Target, a glutathione S-transferase from Gammaproteobacteria (possibly one domain of it): MNNQPIRAEDLPRLTRLQELCKTLNAIEHLAKAKHDKVVYAGRIWRYADLVYLAYEYYVLAIPYGLKIDNFSQWLAAEQAILKQFNLPWPVATFNAATDNA

Starting design, a 93-residue minibinder: MSEKERELTPEERKEHLADLPALAKISSLLEDKVEEDPENKKIQEIIKEAMEAIEKELSLVKIVYKNPKKEYEAFEFAKKNRKKFEKKYKEIQ

Folding the sequences together gives this model.
Amino acid sequence: MNNQPIRAEDLPRLTRLQELCKTLNAIEHLAKAKHDKVVYAGRIWRYADLVYLAYEYYVLAIPYGLKIDNFSQWLAAEQAILKQFNLPWPVATFNAATDNA
Amino acid sequence: MSEKERELTPEERKEHLADLPALAKISSLLEDKVEEDPENKKIQEIIKEAMEAIEKELSLVKIVYKNPKKEYEAFEFAKKNRKKFEKKYKEIQ
Repeated sequence: MNNQPIRAEDLPRLTRLQELCKTLNAIEHLAKAKHDKVVYAGRIWRYADLVYLAYEYYVLAIPYGLKIDNFSQWLAAEQAILKQFNLPWPVATFNAATDNA
Repeated sequence: MSEKERELTPEERKEHLADLPALAKISSLLEDKVEEDPENKKIQEIIKEAMEAIEKELSLVKIVYKNPKKEYEAFEFAKKNRKKFEKKYKEIQ
């Protein structure tokens, strides 16, 4: 079975990982142009944002065993995590597994 | 195995995850200072140091993925940098 149940502790983590993936994917150009700014979702993002958000993503992804060798494959990384739960990307709302009612 | 080679406790991991966005914010504020005062060599040197620290933090993240026991080292480095750059930012206000 490729449908791992979402635990309560997964909810905030999976929610944040998805937000990070969207942002990281939108600003990934900064890896090639470290002095640029990117406007996304009403904010200005810089290279330092890319690095620290990437860091947060990897820290949050540790429990899911994610293996990404470079910092420009955010969609693939997120899809690999969601595949463990048999979920597509993006997910509108993450819900914890309940008794099979 | 050294005392610095371990995974984080849940409380330490929560602190670590709070430190990361704070580091991104302080680094962005330093870059704003460079834009406001581009000829200030003191600010130029501070941002150069911050960028070097950011590159090392990125390297540590990659290592944690292959060796989760390096998580504590990455946490201590992030915490140290947050304190350092918050202090340096205050000094140039």

The site was a largely helical surface rich in tyrosine. Target Y47, Y52, Y55 and Y58 lay among the aliphatic A48, V51, A54 and V59. The target's loops supplied a basic patch (K34, H35, K37 and R46) and a stretch running from I68 to F71.

The starting design covered this site with two helices. On binder helix 1, H16, L17, L20, L23 and A24 made the packing contacts, while E31, D32 and E35 formed salt bridges to the basic patch. Helix 2 contributed a mostly hydrophobic face from M51 to Y65. All structures and effects on binding described here were computed, and none was measured in a laboratory. Below, residues belong to the binder unless marked as the target's.

The first variant combined H16->L and A24->Y on helix 1, where H16 had rested against target Y55 and V59, and A24 against target Y52. Its predicted binding fell far below that of the start, which remained the working design. The binder could not be placed reliably on the target. A tyrosine may have been too large for the space alanine occupied, though the loss of the histidine could also have mattered.

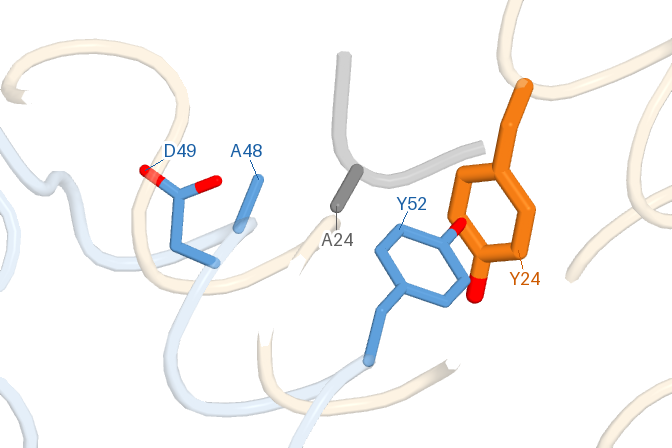
A24->Y, laid onto the earlier pose near target A48, D49 and Y52, with the old side chain gray, the new one orange and target residues blue. The close-ups each come from a single predicted structure, whose polar contacts are dashed; some don't hold up in repeat predictions, and the text doesn't count them.

K62->R on helix 2 was paired with E71->L on helix 3. K62 had leaned on target F71, and E71 had only grazed target I62. In this binder, the pair sharply reduced predicted binding and was dropped. No dependable pose emerged, so there were no contacts to show which edit was responsible.

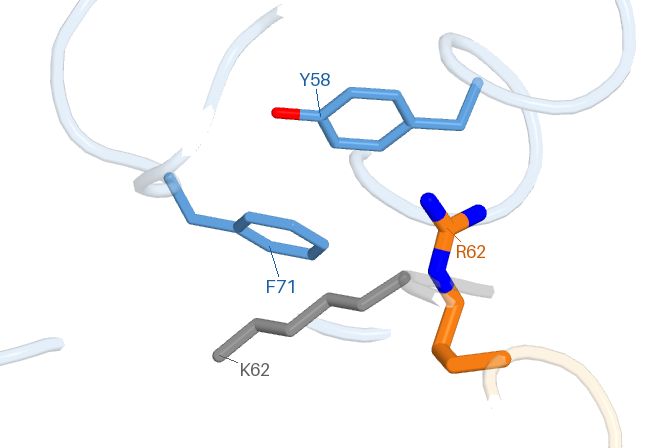
K62->R, laid onto the earlier pose beside target Y58 and F71.

E35->Q removed the charge from a helix 1 residue that had formed salt bridges with target K37 and R46. Judged against the working design, the modelled hold was neither firmer nor looser, and E35 stayed. The glutamine only brushed those two residues. The bridges apparently added little, perhaps because E31 and D32 also paired with target R46.

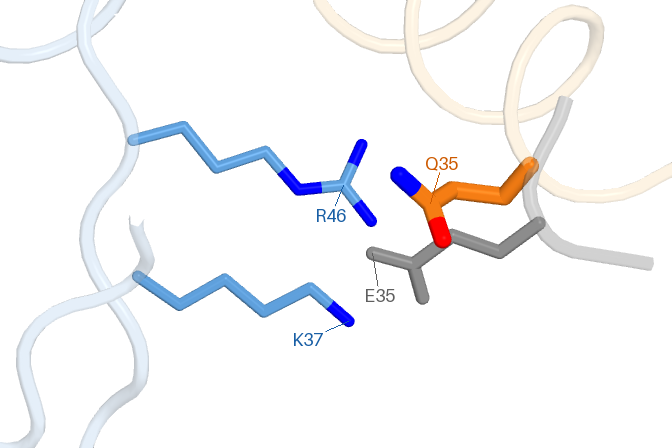
E35->Q with target K37 and R46.

I47->L and K62->M came together on helix 2. I47 had made no lasting contact with the target, while K62 had lain against target F71. The predicted outcome for engagement was an improvement, and both edits entered the working design. L47 also stayed off the target, whereas M62 settled against target Y58 and D69. Elsewhere, S28 gained a backbone hydrogen bond with target R46, and H16 and Y65 gave up some packing. An uncharged, flexible side chain plausibly suited these aromatic surroundings better than lysine, but neither edit was tested alone.

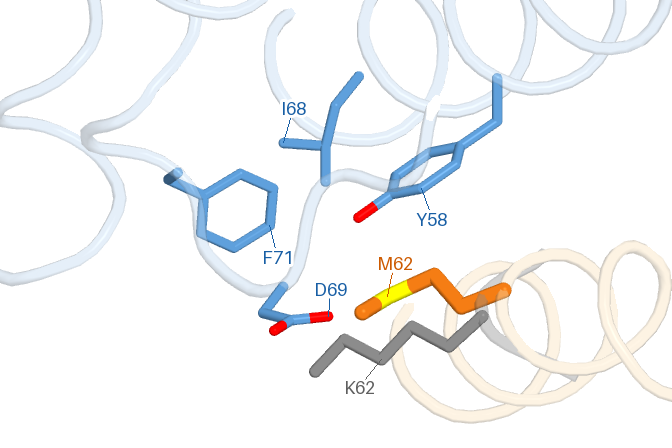
K62->M among target Y58, I68, D69 and F71.

Y65->K replaced a helix 2 tyrosine that had touched target L66 and K67. Modelled in complex with the target, the variant appeared a far weaker binder and was set aside. It had no trustworthy pose. As the only edit, it suggested that the broad ring anchored this end of the helix in a way that a slender, positive side chain near target K67 could not.

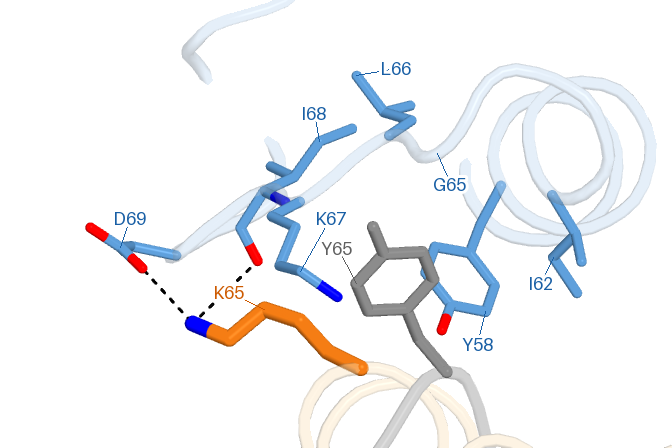
Y65->K with target Y58, I62 and the stretch from G65 to D69.

The binder was next changed by R13->D and A24->E, at helix 1 positions that had contacted target V59 and Y52 respectively. What followed was a severe predicted impairment, and neither edit was kept. The complex could not be modelled with confidence. Glutamate at 24 may have forced bulk and negative charge close to target D49, although the charge reversal at 13 could have shared the blame.

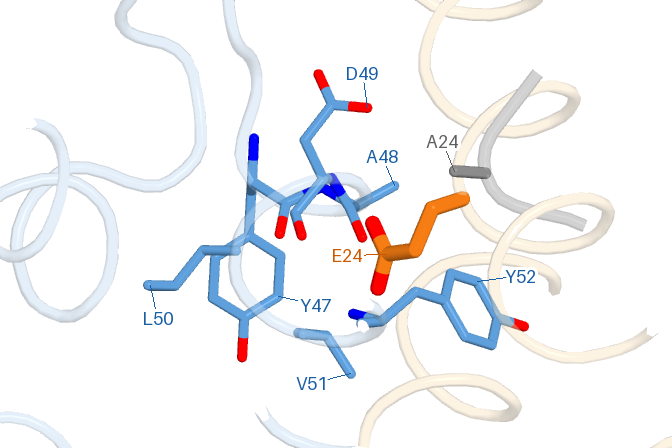
A24->E, laid onto the earlier pose against target residues Y47 to Y52.

L23->R and S28->N also lay on helix 1. L23 had touched target Y52, and S28 had made a backbone hydrogen bond with target R46. This variant outperformed the working design in predicted binding and replaced it. R23 kept the contact with target Y52. N28 rested on target R46 and hydrogen-bonded to target D49, while E31 gained a hydrogen bond to target H35. The longer amide probably reached a polar partner that serine could not, though its share of the gain was not isolated.

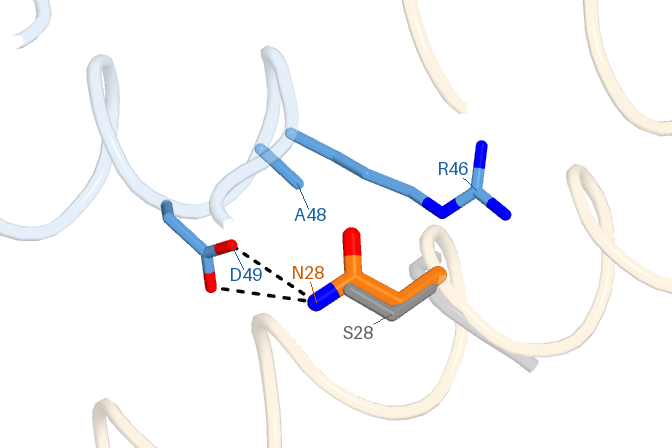
S28->N with target R46, A48 and D49.

D32->Y and E57->W exchanged two acids for aromatics. D32 had formed a salt bridge with target R46, and E57, on helix 2, had lain against target Y52 and Y55, hydrogen-bonding to the former. The pair reduced predicted binding and was not carried forward. Y32 found no stable partner. W57 touched target V51, Y52 and Y55, but without the hydrogen bond, and R13, H16 and L17 each lost a contact. The added bulk seemingly did not repay the lost polar interactions.

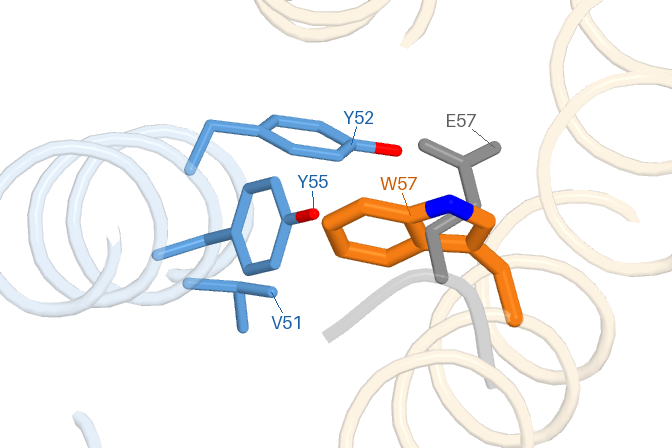
E57->W with target V51, Y52 and Y55.

H16->K altered a histidine that had both rested on and hydrogen-bonded to target Y55. The modelled hold was looser than the working design's, so H16 stayed. Lysine kept both interactions and also reached target V59. On helix 2, however, E55 lost its hydrogen bond to target Y47 and L58 left target A54 and Y55, while V64 and Y65 gained contacts. The cost may have come from this distant rearrangement, since the local contacts did not explain it.

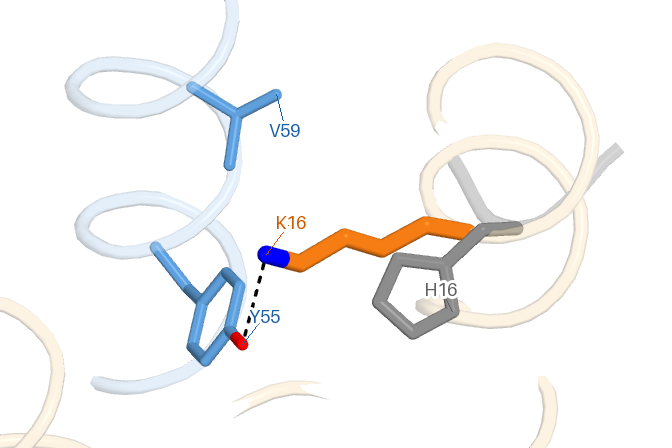
H16->K beside target Y55 and V59.

L17->Y and R23->W put two large rings on helix 1. L17 had nestled among target E56, V59 and L60, and R23 had touched target Y52. The computed outcome was a large loss, and the working design was unchanged. Y17 met target Y55 and V59, and W23 added a hydrogen bond to target Y52. Contacts shifted elsewhere too, with L20 leaving target E56 and I54 leaving target Y47. One or both rings may have disturbed the seating of the helices.

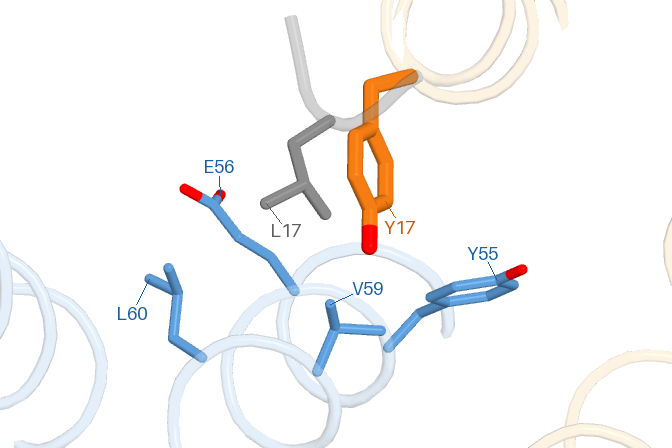
L17->Y among target Y55, E56, V59 and L60.

P21->K replaced a proline within helix 1 that had made no consistent contact with the target. In the modelled complex the variant appeared a stronger binder, and it became the working design. K21 lay against target Y52, and the pose shifted. L17 moved from target V59 and L60 to target Y52 and Y55, L20 reached target V51, and H16 lost its hydrogen bond to target Y55. Proline lacks the backbone NH that a helix uses for hydrogen bonding, so removing it may have helped as much as the new contact.

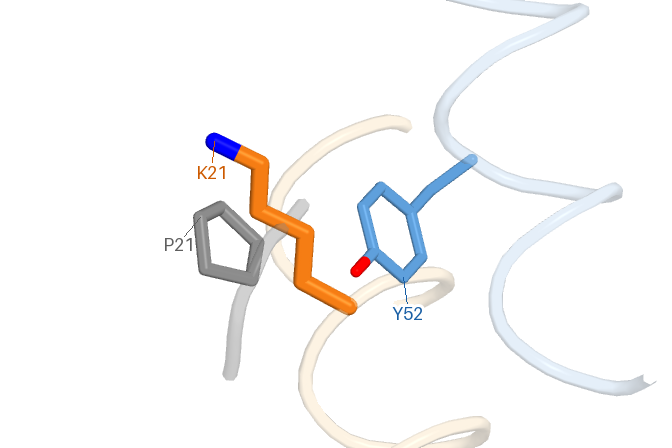
P21->K beside target Y52.

V61->F enlarged a helix 2 residue that had sat against target A54 and Y55. No net effect on binding was predicted, and valine was retained. The ring kept both partners and added target Y58 and F71, but M51 lost target H35 and L58 lost target L50. Gains and losses may have cancelled.

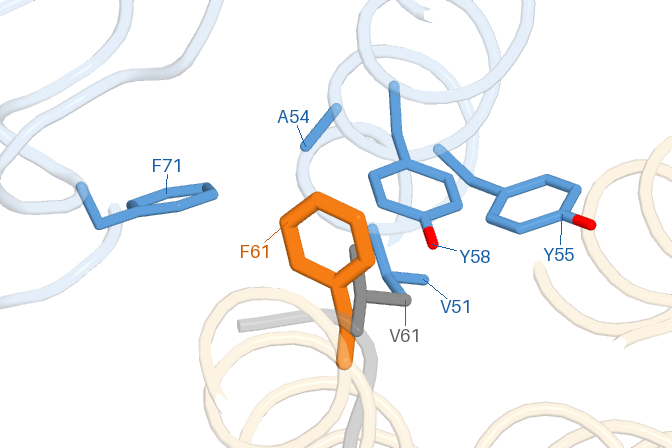
V61->F among target V51, A54, Y55, Y58 and F71.

K66->R swapped one basic residue for another on helix 2, where the lysine had only skimmed target D69. Predicted binding paralleled that of the working design, which kept K66. The arginine made no persistent contact, as might be expected at the rim of an interface.

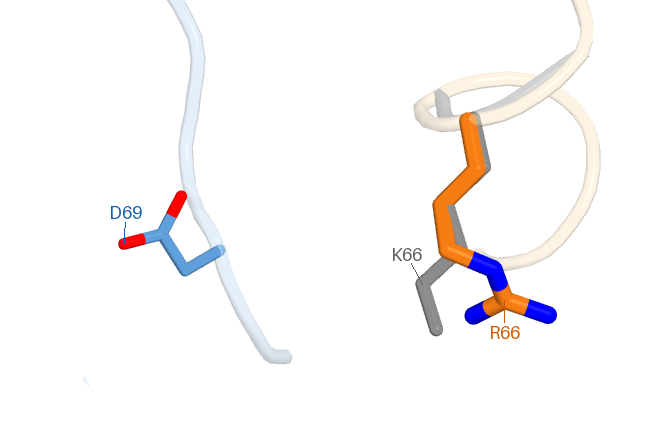
K66->R near target D69.

D19->E lengthened a helix 1 acid that had no regular partner on the target. The edit left predicted binding essentially unaltered and was not adopted. Glutamate likewise stayed clear of the target, which probably explained the result. Elsewhere, H16 regained its hydrogen bond to target Y55 as E31 lost its own to target H35.

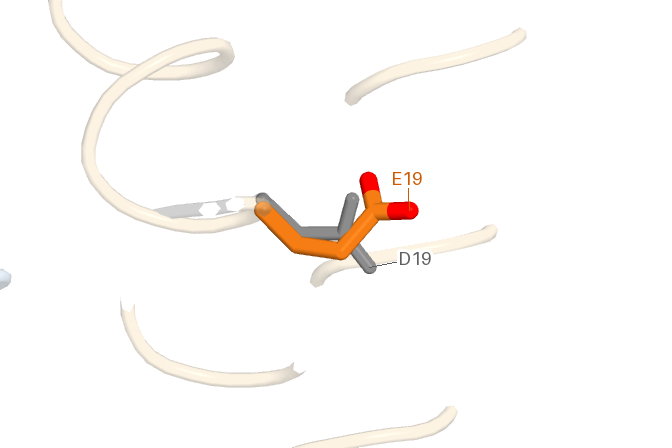
D19->E, with no target residue close enough to be drawn.

H16->A and L47->Y were tried together. H16 had rested on target Y55, and L47 had been in marginal contact with target H35. The modelled hold was about as firm as the working design's, and neither edit was kept. A16 still touched target Y55, while Y47 lay against target H35 and hydrogen-bonded to it as E31 lost that bond. The tyrosine may simply have traded one bond for another, or the edits may have offset each other.

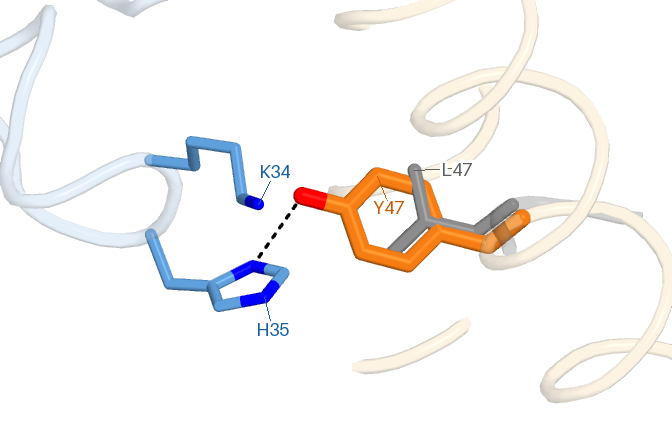
L47->Y with target K34 and H35.

A24->L came with E55->K. A24 had fitted against target A48 and Y52, and E55, on helix 2, had touched target Y47 and formed a salt bridge with target K34. The predicted outcome was a loss, and both were discarded. L24 contacted target A48 and D49 but not target Y52, and N28 lost its hydrogen bond to target D49. K55 still touched target Y47 but placed a positive charge beside target K34. Crowding and charge repulsion were both plausible causes.

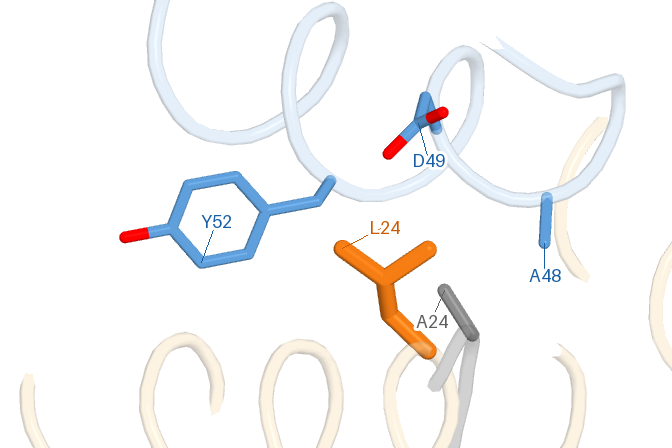
A24->L with target A48, D49 and Y52.

E57->Q and M62->F both fell on helix 2. By then E57 only brushed target V51, and M62 lay against target N70 and F71. Modelled with the target, the variant seemed no different as a binder, so the working design stood. Q57 sat more closely on target V51, and F62 kept the methionine's partners while adding target W74. Methionine may already have supplied most of the useful packing there.

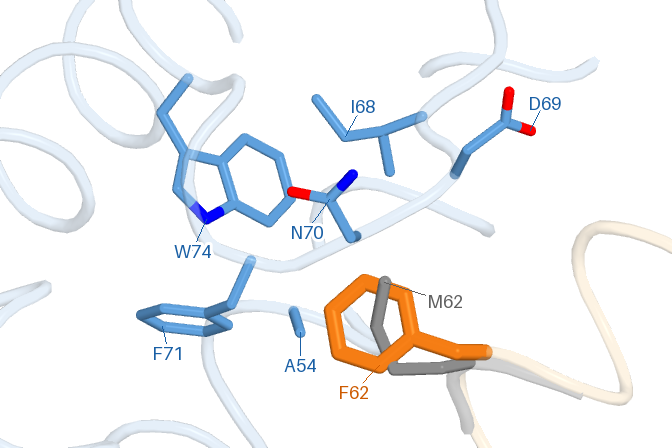
M62->F among target A54, I68, D69, N70, F71 and W74.

V64->I added one carbon to a helix 2 side chain that had touched target Y58. No net change in predicted binding followed, and V64 stayed. Isoleucine met the same ring, and Y65 picked up target K67. Either branched side chain seemed sufficient for this contact.

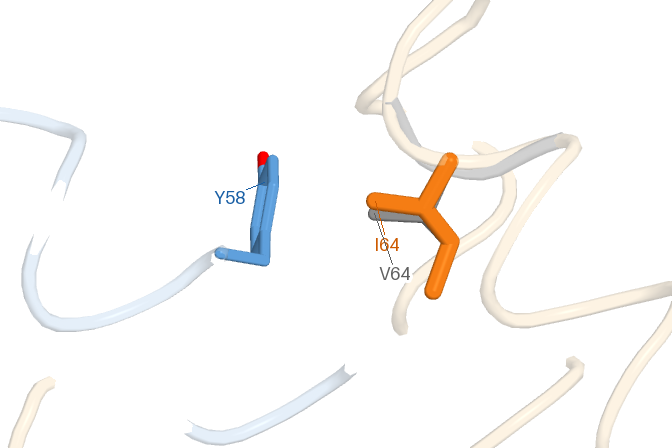
V64->I beside target Y58.

M62->Y placed a phenol ring where methionine had contacted target N70 and F71. The variant's predicted binding roughly matched the working design's, and it was not taken up. Y62 touched target F71, L58 lost that residue, and Y65 gained target W74. The ring appeared to redistribute the packing without improving it.

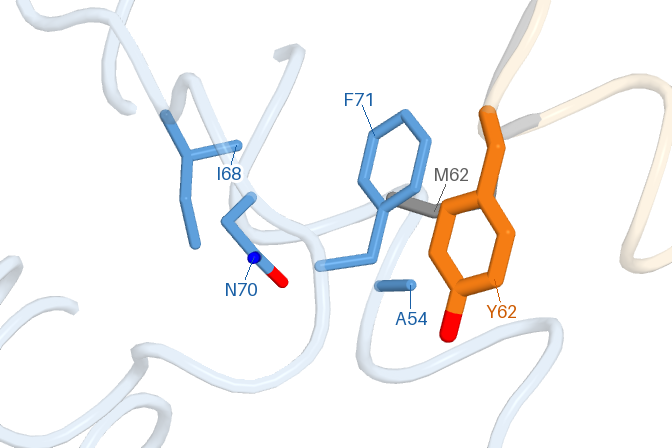
M62->Y with target A54, I68, N70 and F71.

The best design overall carried P21->K, L23->R, S28->N, I47->L and K62->M. It was predicted to bind far better than the start, with a confidently modelled interface.

Final design: MSEKERELTPEERKEHLADLKARAKISNLLEDKVEEDPENKKIQEILKEAMEAIEKELSLVMIVYKNPKKEYEAFEFAKKNRKKFEKKYKEIQ

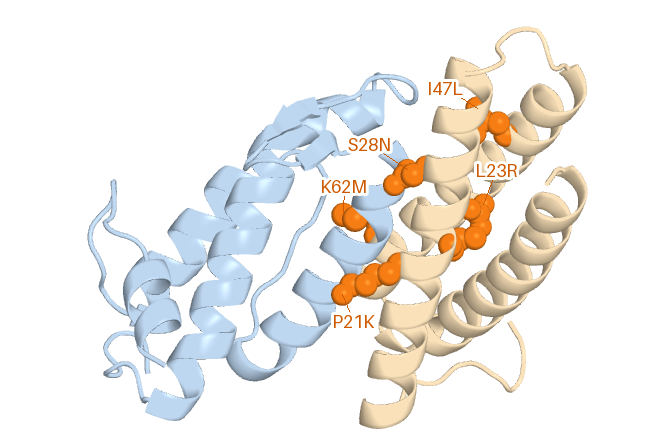
The whole final complex, with the target pale blue, the binder pale orange and the side chains that differ from the start shown as orange spheres.

The predictions favored a binder that covered the target's tyrosines with mostly medium-sized hydrophobic side chains. L17, L20, K21 and A24 surrounded target Y52, while M51, I54 and L58 gathered on target Y47, and V61 and V64 met target Y55 and Y58. Single edits supported lysine over proline at 21, histidine over lysine at 16 and, strongly, tyrosine over lysine at 65. In the final model Y65 touched target Y57, Y58 and I68 and hydrogen-bonded to the backbone of target A54. Position 62 did about equally well with methionine or an aromatic ring against target F71.

Around the basic patch, the favored design offered polar partners: N28 for target D49, E31 for target H35, D32 for target R46 and E55 for target K34. The charge at 35 appeared dispensable. Paired edits argued, less conclusively, against anything larger than alanine at 24, a positive charge at 55, and large rings at 17 and 23 or at 32 and 57. R13->D, H16->L, K62->R and E71->L appeared only in pairs predicted to bind far more weakly. Extra bulk at 61, 62 or 64 and conservative swaps at 19 or 66 brought no predicted benefit.